The target was the CRISPR-associated endonuclease Cas2 from Nitrosopumilus sp., possibly a single domain of it: MGQVSFFEINLSYKDINQILDDLYSNIEKTNNNKIKNIYKILDTSKDAISSSLSPSSLSQSSLSQSSPPKTSTKIKLRHDQWIKIIECCQSNEYITELLESKINFLKKYKQKAIN

The starting antibody Fv, with its heavy (HC) and light (LC) chains each numbered sequentially, was: VH: EVQLVESGGGLVQPGGSLRLSCAASGFTYGSLHFHWVRQAPGKGLEWVGLINTNSGATIYDPKFQDRATISADNSKNTAYLQMNSLRAEDTAVYYCARRGTNRLEYWGQGTLVTVSS VL: DIQMTQSPSSLSASVGDRVTITCRASRDIDDILNWYQQKPGKAPKVLIYYADRLKEGVPSRFSGSGSGTDYTLTISSLQPEDFATYYCLQDYLSRGTFGQGTKVEIK

Every structure and binding outcome described here was computed rather than measured.

The first variant combined LC D30S and LC D31L in CDR-L1, where LC D30 lay against target K14 and LC D31 formed a salt bridge with it. The pair was predicted to weaken binding, so the starting design remained the current lead. The serine still touched K14, but the leucine only grazed it, and LC I32 lost its contact with that lysine. Removing the acidic partners of a positive side chain probably explained the loss, although neither edit was tested alone.

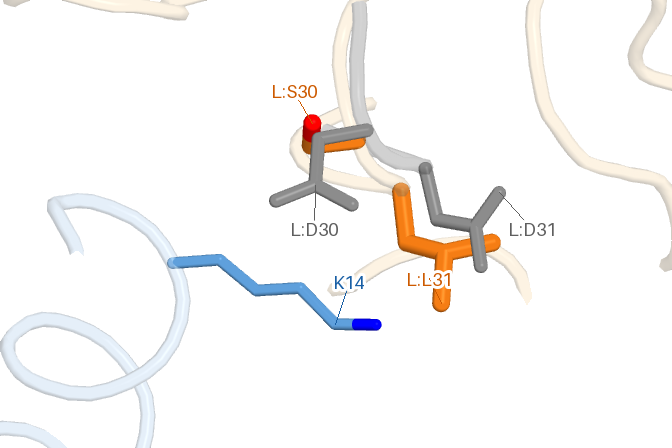
LC D30S and LC D31L near target K14, with old side chains gray, new ones orange and target residues blue. Dashes in these pictures mark polar contacts in a single prediction; the discussion ignores those that don't recur across predictions.

HC N52R altered a CDR-H2 asparagine that hydrogen-bonded to target D43 and D47, neighbors on one helix face. This variant was predicted to bind worse and was dropped. No reliable placement emerged for it, so its contacts were unknown. Arginine suited the acids in charge but may have been too long for the space.

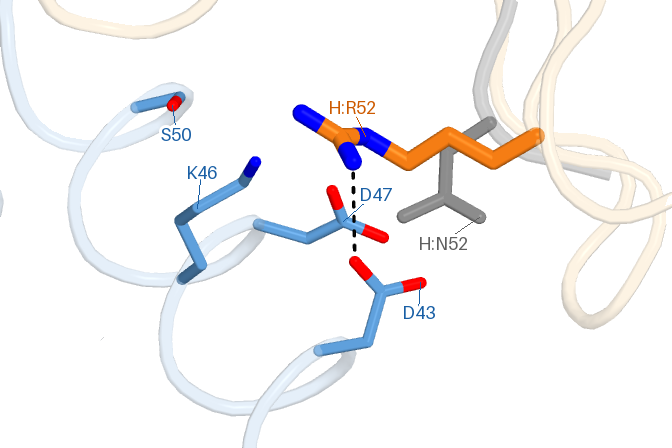
HC N52R with target D43, K46, D47 and S50.

HC N52S replaced the same asparagine, the partner of target D43 and D47. The edit was predicted to be helpful, and this variant became the current lead. Serine kept the hydrogen bond to D47 and gave up the one to D43, while nearby HC S55 gained packing against D47. A smaller polar side chain may have let the loop settle more closely on the helix.

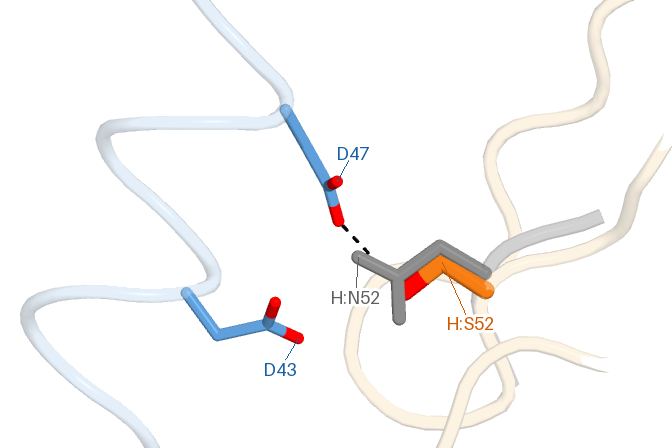
HC N52S with target D43 and D47.

Next came HC S55K, at the CDR-H2 serine that both hydrogen-bonded to target D47 and rested against it. Lysine was predicted to be harmful here and was not kept. It lay against target T44 instead of pairing with D47, and HC N54 lost a hydrogen bond to the backbone of target K40. The long side chain apparently overshot an acid that serine had reached neatly.

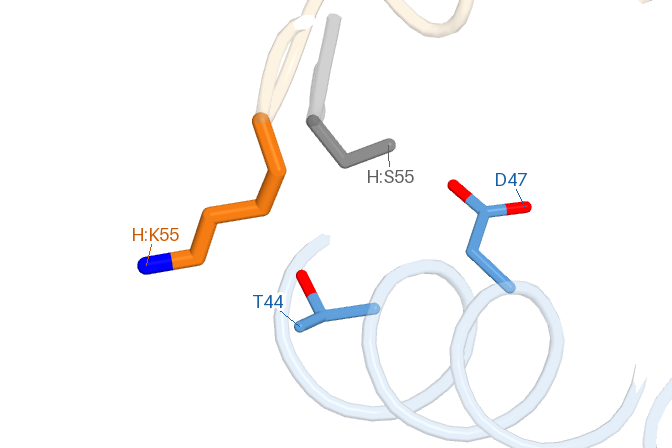
HC S55K with target T44 and D47.

LC R53S and LC L93R were made together. LC R53, in CDR-L2, hydrogen-bonded to target Q18, while LC L93, in CDR-L3, sat against target Y13, L53 and T71 and made a backbone hydrogen bond to target S50. The combination was predicted to be severely damaging and was discarded. The complex could not be modelled with confidence. Putting a charge into a largely nonpolar site was a plausible cause, but losing the bond to Q18 could also have contributed.

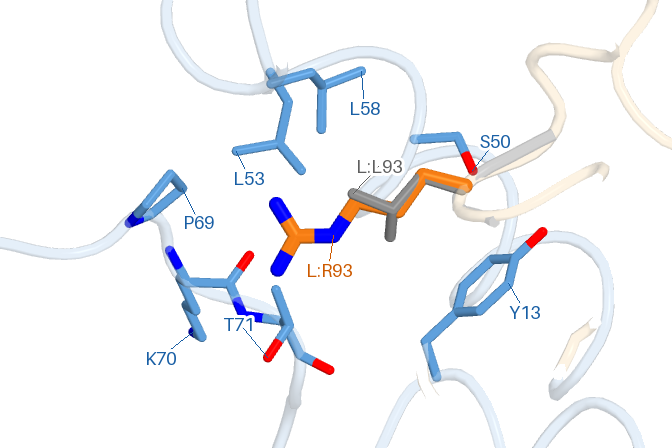
LC L93R, overlaid on the earlier design's pose, with target Y13, S50, L53, L58, P69, K70 and T71.

HC A57L enlarged a CDR-H2 alanine that only brushed target S51. The edit was predicted to strengthen binding and joined HC N52S in the current lead. Leucine packed against target D47 and S51, and HC Y29 gained a hydrogen bond to the backbone of target K36. The added bulk probably covered helix surface that alanine had left open.

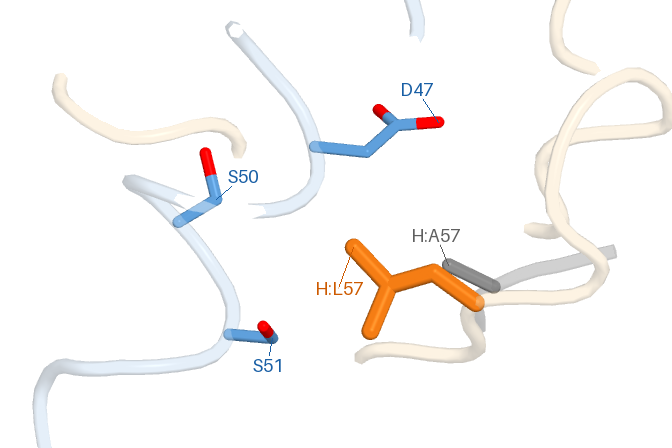
HC A57L with target D47, S50 and S51.

Another variant paired HC T28S with HC S52K. The CDR-H1 threonine touched target N31, and the serine hydrogen-bonded to target D47. This design was expected to be a much weaker binder and was set aside. HC S28 bonded to the backbone of target I27, and HC K52 formed salt bridges with target D43 and D47 but also approached the positive target K46. HC Y29 lost contacts with target K36 and Y39, and HC H33 lost its bond to D47. Crowding and repulsion at the lysine may have outweighed the salt bridges, though the threonine edit could not be cleared of blame.

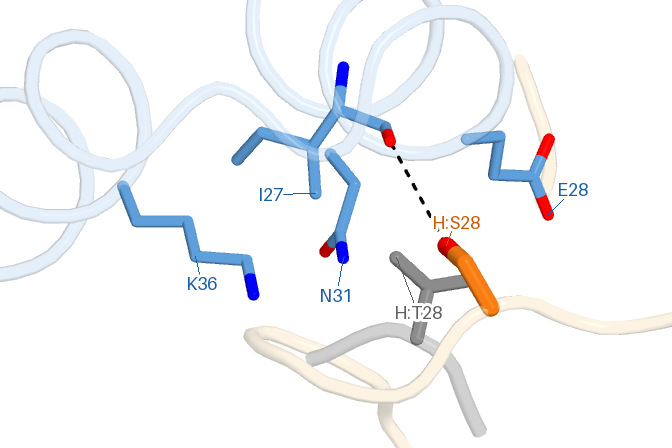
HC T28S with target I27, E28, N31 and K36.

LC R27A shortened a CDR-L1 arginine that hydrogen-bonded to the backbone of target S57 and L58 and leaned on L58. The edit was predicted to be tolerated, with no clear gain, and the current lead stood. Alanine touched target S67, while LC D28 lost contact with target P68 and LC R95 with L58. Contacts along this serine-rich, probably flexible stretch seemed to count for little.

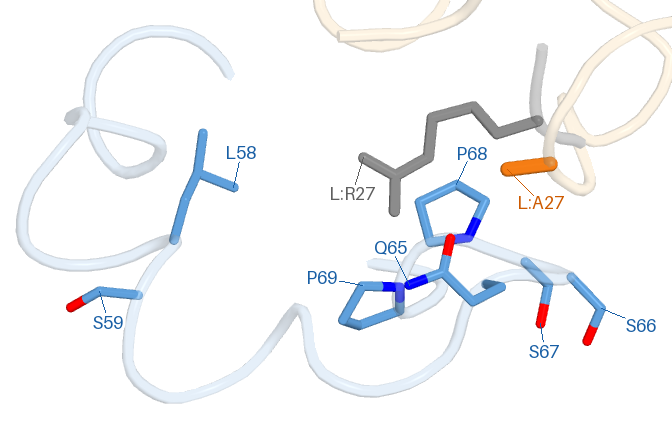
LC R27A with target L58, S59 and Q65 through P69.

LC Y50G removed a CDR-L2 tyrosine that lay across target N17 and Q18 and hydrogen-bonded to their backbone. The variant was predicted to bind about as well as the current lead and was not adopted. Glycine made no lasting contact, LC D31 gained packing on target K14, and LC R27 and LC D28 lost some of their contacts. These shifts did not explain why the ring was so dispensable.

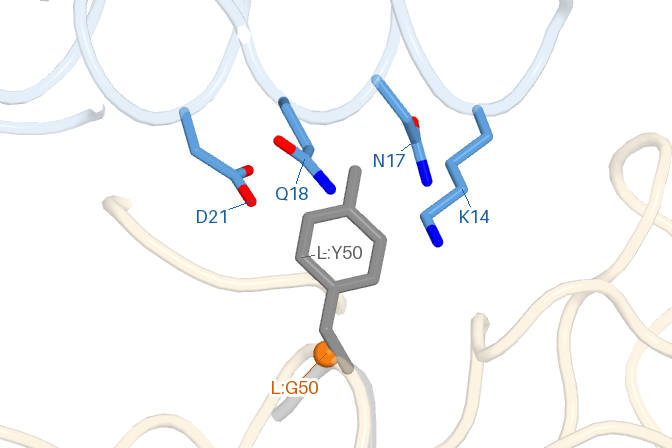
LC Y50G with target K14, N17, Q18 and D21.

LC R27I put a branched, nonpolar side chain in place of the arginine bonded to the backbone of target S57 and L58. It was predicted to be harmless but no improvement, so arginine stayed. Isoleucine scarcely reached L58, again suggesting that those bonds added little.

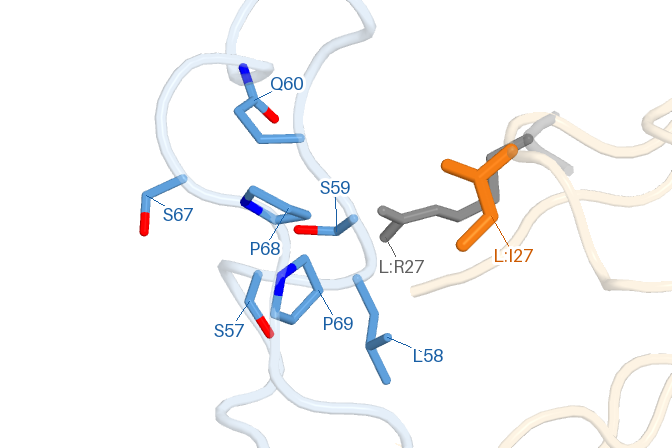
LC R27I with target S57 through Q60 and S67 through P69.

LC L93Y changed the CDR-L3 leucine, which in the current lead touched target Y13, L53 and L58 and made backbone hydrogen bonds to Y13 and target S50. Predicted binding was essentially unchanged, and the edit was not carried forward. Tyrosine kept those contacts, reached target I49 and T71, and hydrogen-bonded to T71. The site evidently had room for a ring, but leucine may already have supplied the useful packing.

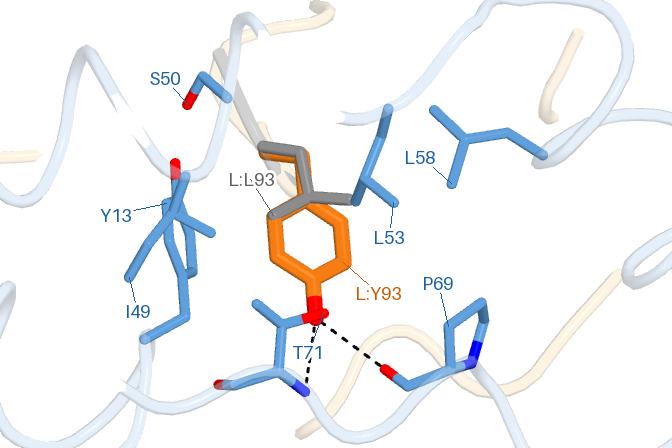
LC L93Y with target Y13, I49, S50, L53, L58, P69 and T71.

HC N102Q and HC L104R were combined in CDR-H3. The asparagine hydrogen-bonded to target N17 and K46, whereas the leucine had no consistent target contact. Together they were predicted to be advantageous, and both entered the current lead. Glutamine only skimmed target N17 and D21, but arginine lay along target Y24 and S25, hydrogen-bonded to S25 and formed a salt bridge with target E28. HC Y29 also gained contacts with Y24, and HC S31 with target Y39. Extending the interface along this helix may have outweighed the lost asparagine bonds, but no variant separated the edits.

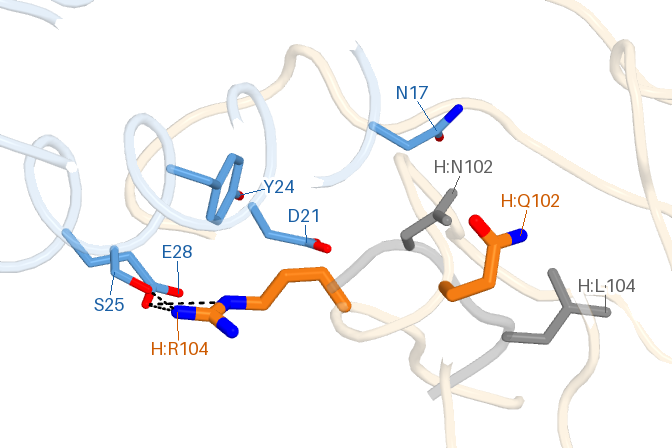
HC L104R and HC N102Q, with the old binder overlaid on the new pose, beside target N17, D21, Y24, S25 and E28.

HC G100V added a side chain to a CDR-H3 glycine whose backbone hydrogen-bonded to target K46. Valine was predicted to be tolerated without benefit and was left out. It packed against target Y24 and Y39, but the K46 bond disappeared, as did the HC Y29 bond to Y24 and the HC S31 contact with Y39. The gains and losses probably cancelled.

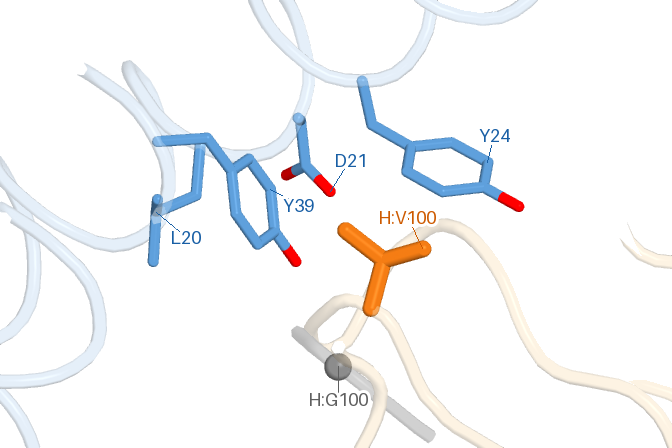
HC G100V with target L20, D21, Y24 and Y39.

LC R27A was then tried on the current lead, in which the arginine only rested on target P68. The edit was predicted to be harmless, and the current lead was unchanged. Alanine had no stable contact, LC D1 lost its bond to target S59, and LC R95 left target L58. This edge of the interface again appeared to matter little.

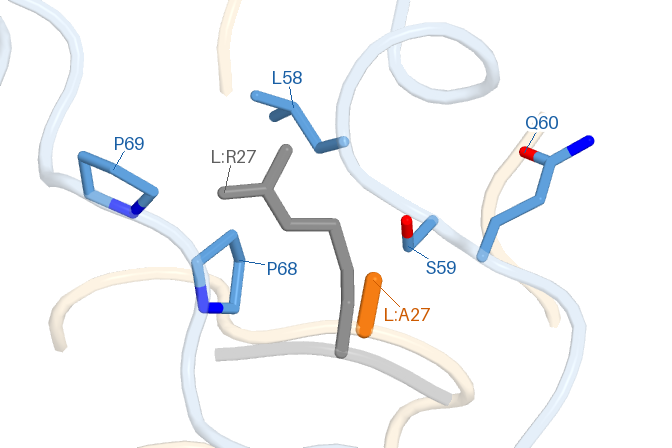
LC R27A with target L58, S59, Q60, P68 and P69.

HC S52Y placed an aromatic ring where serine hydrogen-bonded to target D47. The variant was predicted to bind far worse and was rejected. Tyrosine pressed against D47 and bonded to target S50 instead. HC S55 lost its packing on D47, and LC D30 lost a salt bridge with target K70. As with arginine and lysine here, the likely problem was bulk.

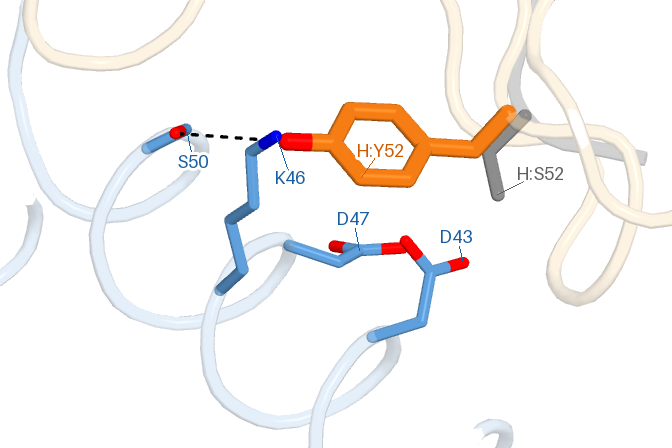
HC S52Y with target D43, K46, D47 and S50.

HC G100V and LC R27A were also combined, replacing the glycine bonded to target K46 and the arginine on target P68. The pair was predicted to bind much like the current lead and was not kept. Valine again met target Y24 and Y39, and alanine touched target S59, while HC T101 lost contact with target L20 and LC Y50 with target N17. As when made singly, the edits seemed merely to redistribute contacts.

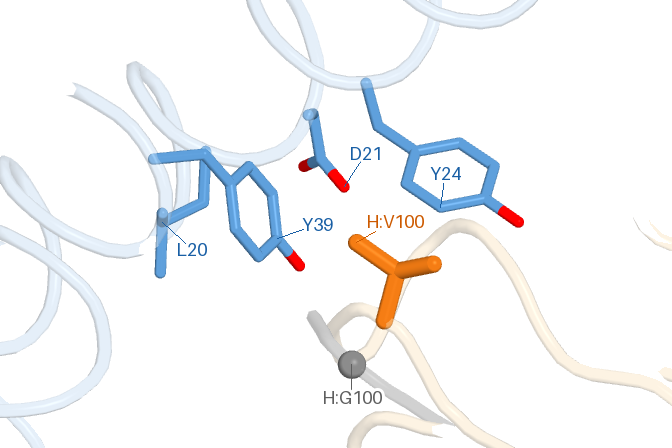
HC G100V with target L20, D21, Y24 and Y39.

The best design overall carried HC N52S, HC A57L, HC N102Q and HC L104R. Its interface was modelled with confidence, and it was expected to be a much stronger binder than the starting Fv: VH: EVQLVESGGGLVQPGGSLRLSCAASGFTYGSLHFHWVRQAPGKGLEWVGLISTNSGLTIYDPKFQDRATISADNSKNTAYLQMNSLRAEDTAVYYCARRGTQRREYWGQGTLVTVSS VL: DIQMTQSPSSLSASVGDRVTITCRASRDIDDILNWYQQKPGKAPKVLIYYADRLKEGVPSRFSGSGSGTDYTLTISSLQPEDFATYYCLQDYLSRGTFGQGTKVEIK

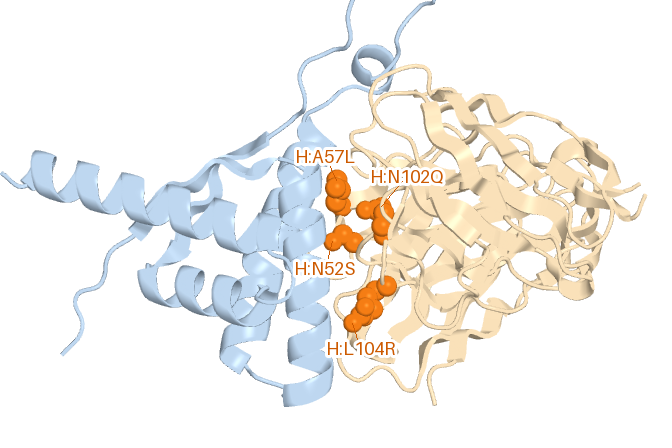
The final complex, with the target pale blue, the binder pale orange and the side chains changed from the start shown as orange spheres.

The predictions most clearly favored a close fit to the target helix bearing D43, D47 and S51: small hydroxyl side chains at HC 52 and HC 55 to bond with D47, and leucine at HC 57 to cover D47 and S51. They also favored arginine at HC 104, reaching target Y24, S25 and E28, together with glutamine at HC 102. Paired edits pointed to keeping acids at LC 30 and LC 31 near target K14, and an uncharged, hydrophobic residue at LC 93 against target Y13 and L53. HC Y29, HC H33, HC N54, LC S94 and LC R95 also carried modelled contacts but were never varied.

The predictions argued against long or bulky side chains at HC 52 and lysine at HC 55, even though the nearby target acids made positive charge look attractive. LC 27, LC 50 and HC 100 accepted the substitutions tried without a predicted gain, and additional contacts alone were no guarantee of better predicted binding.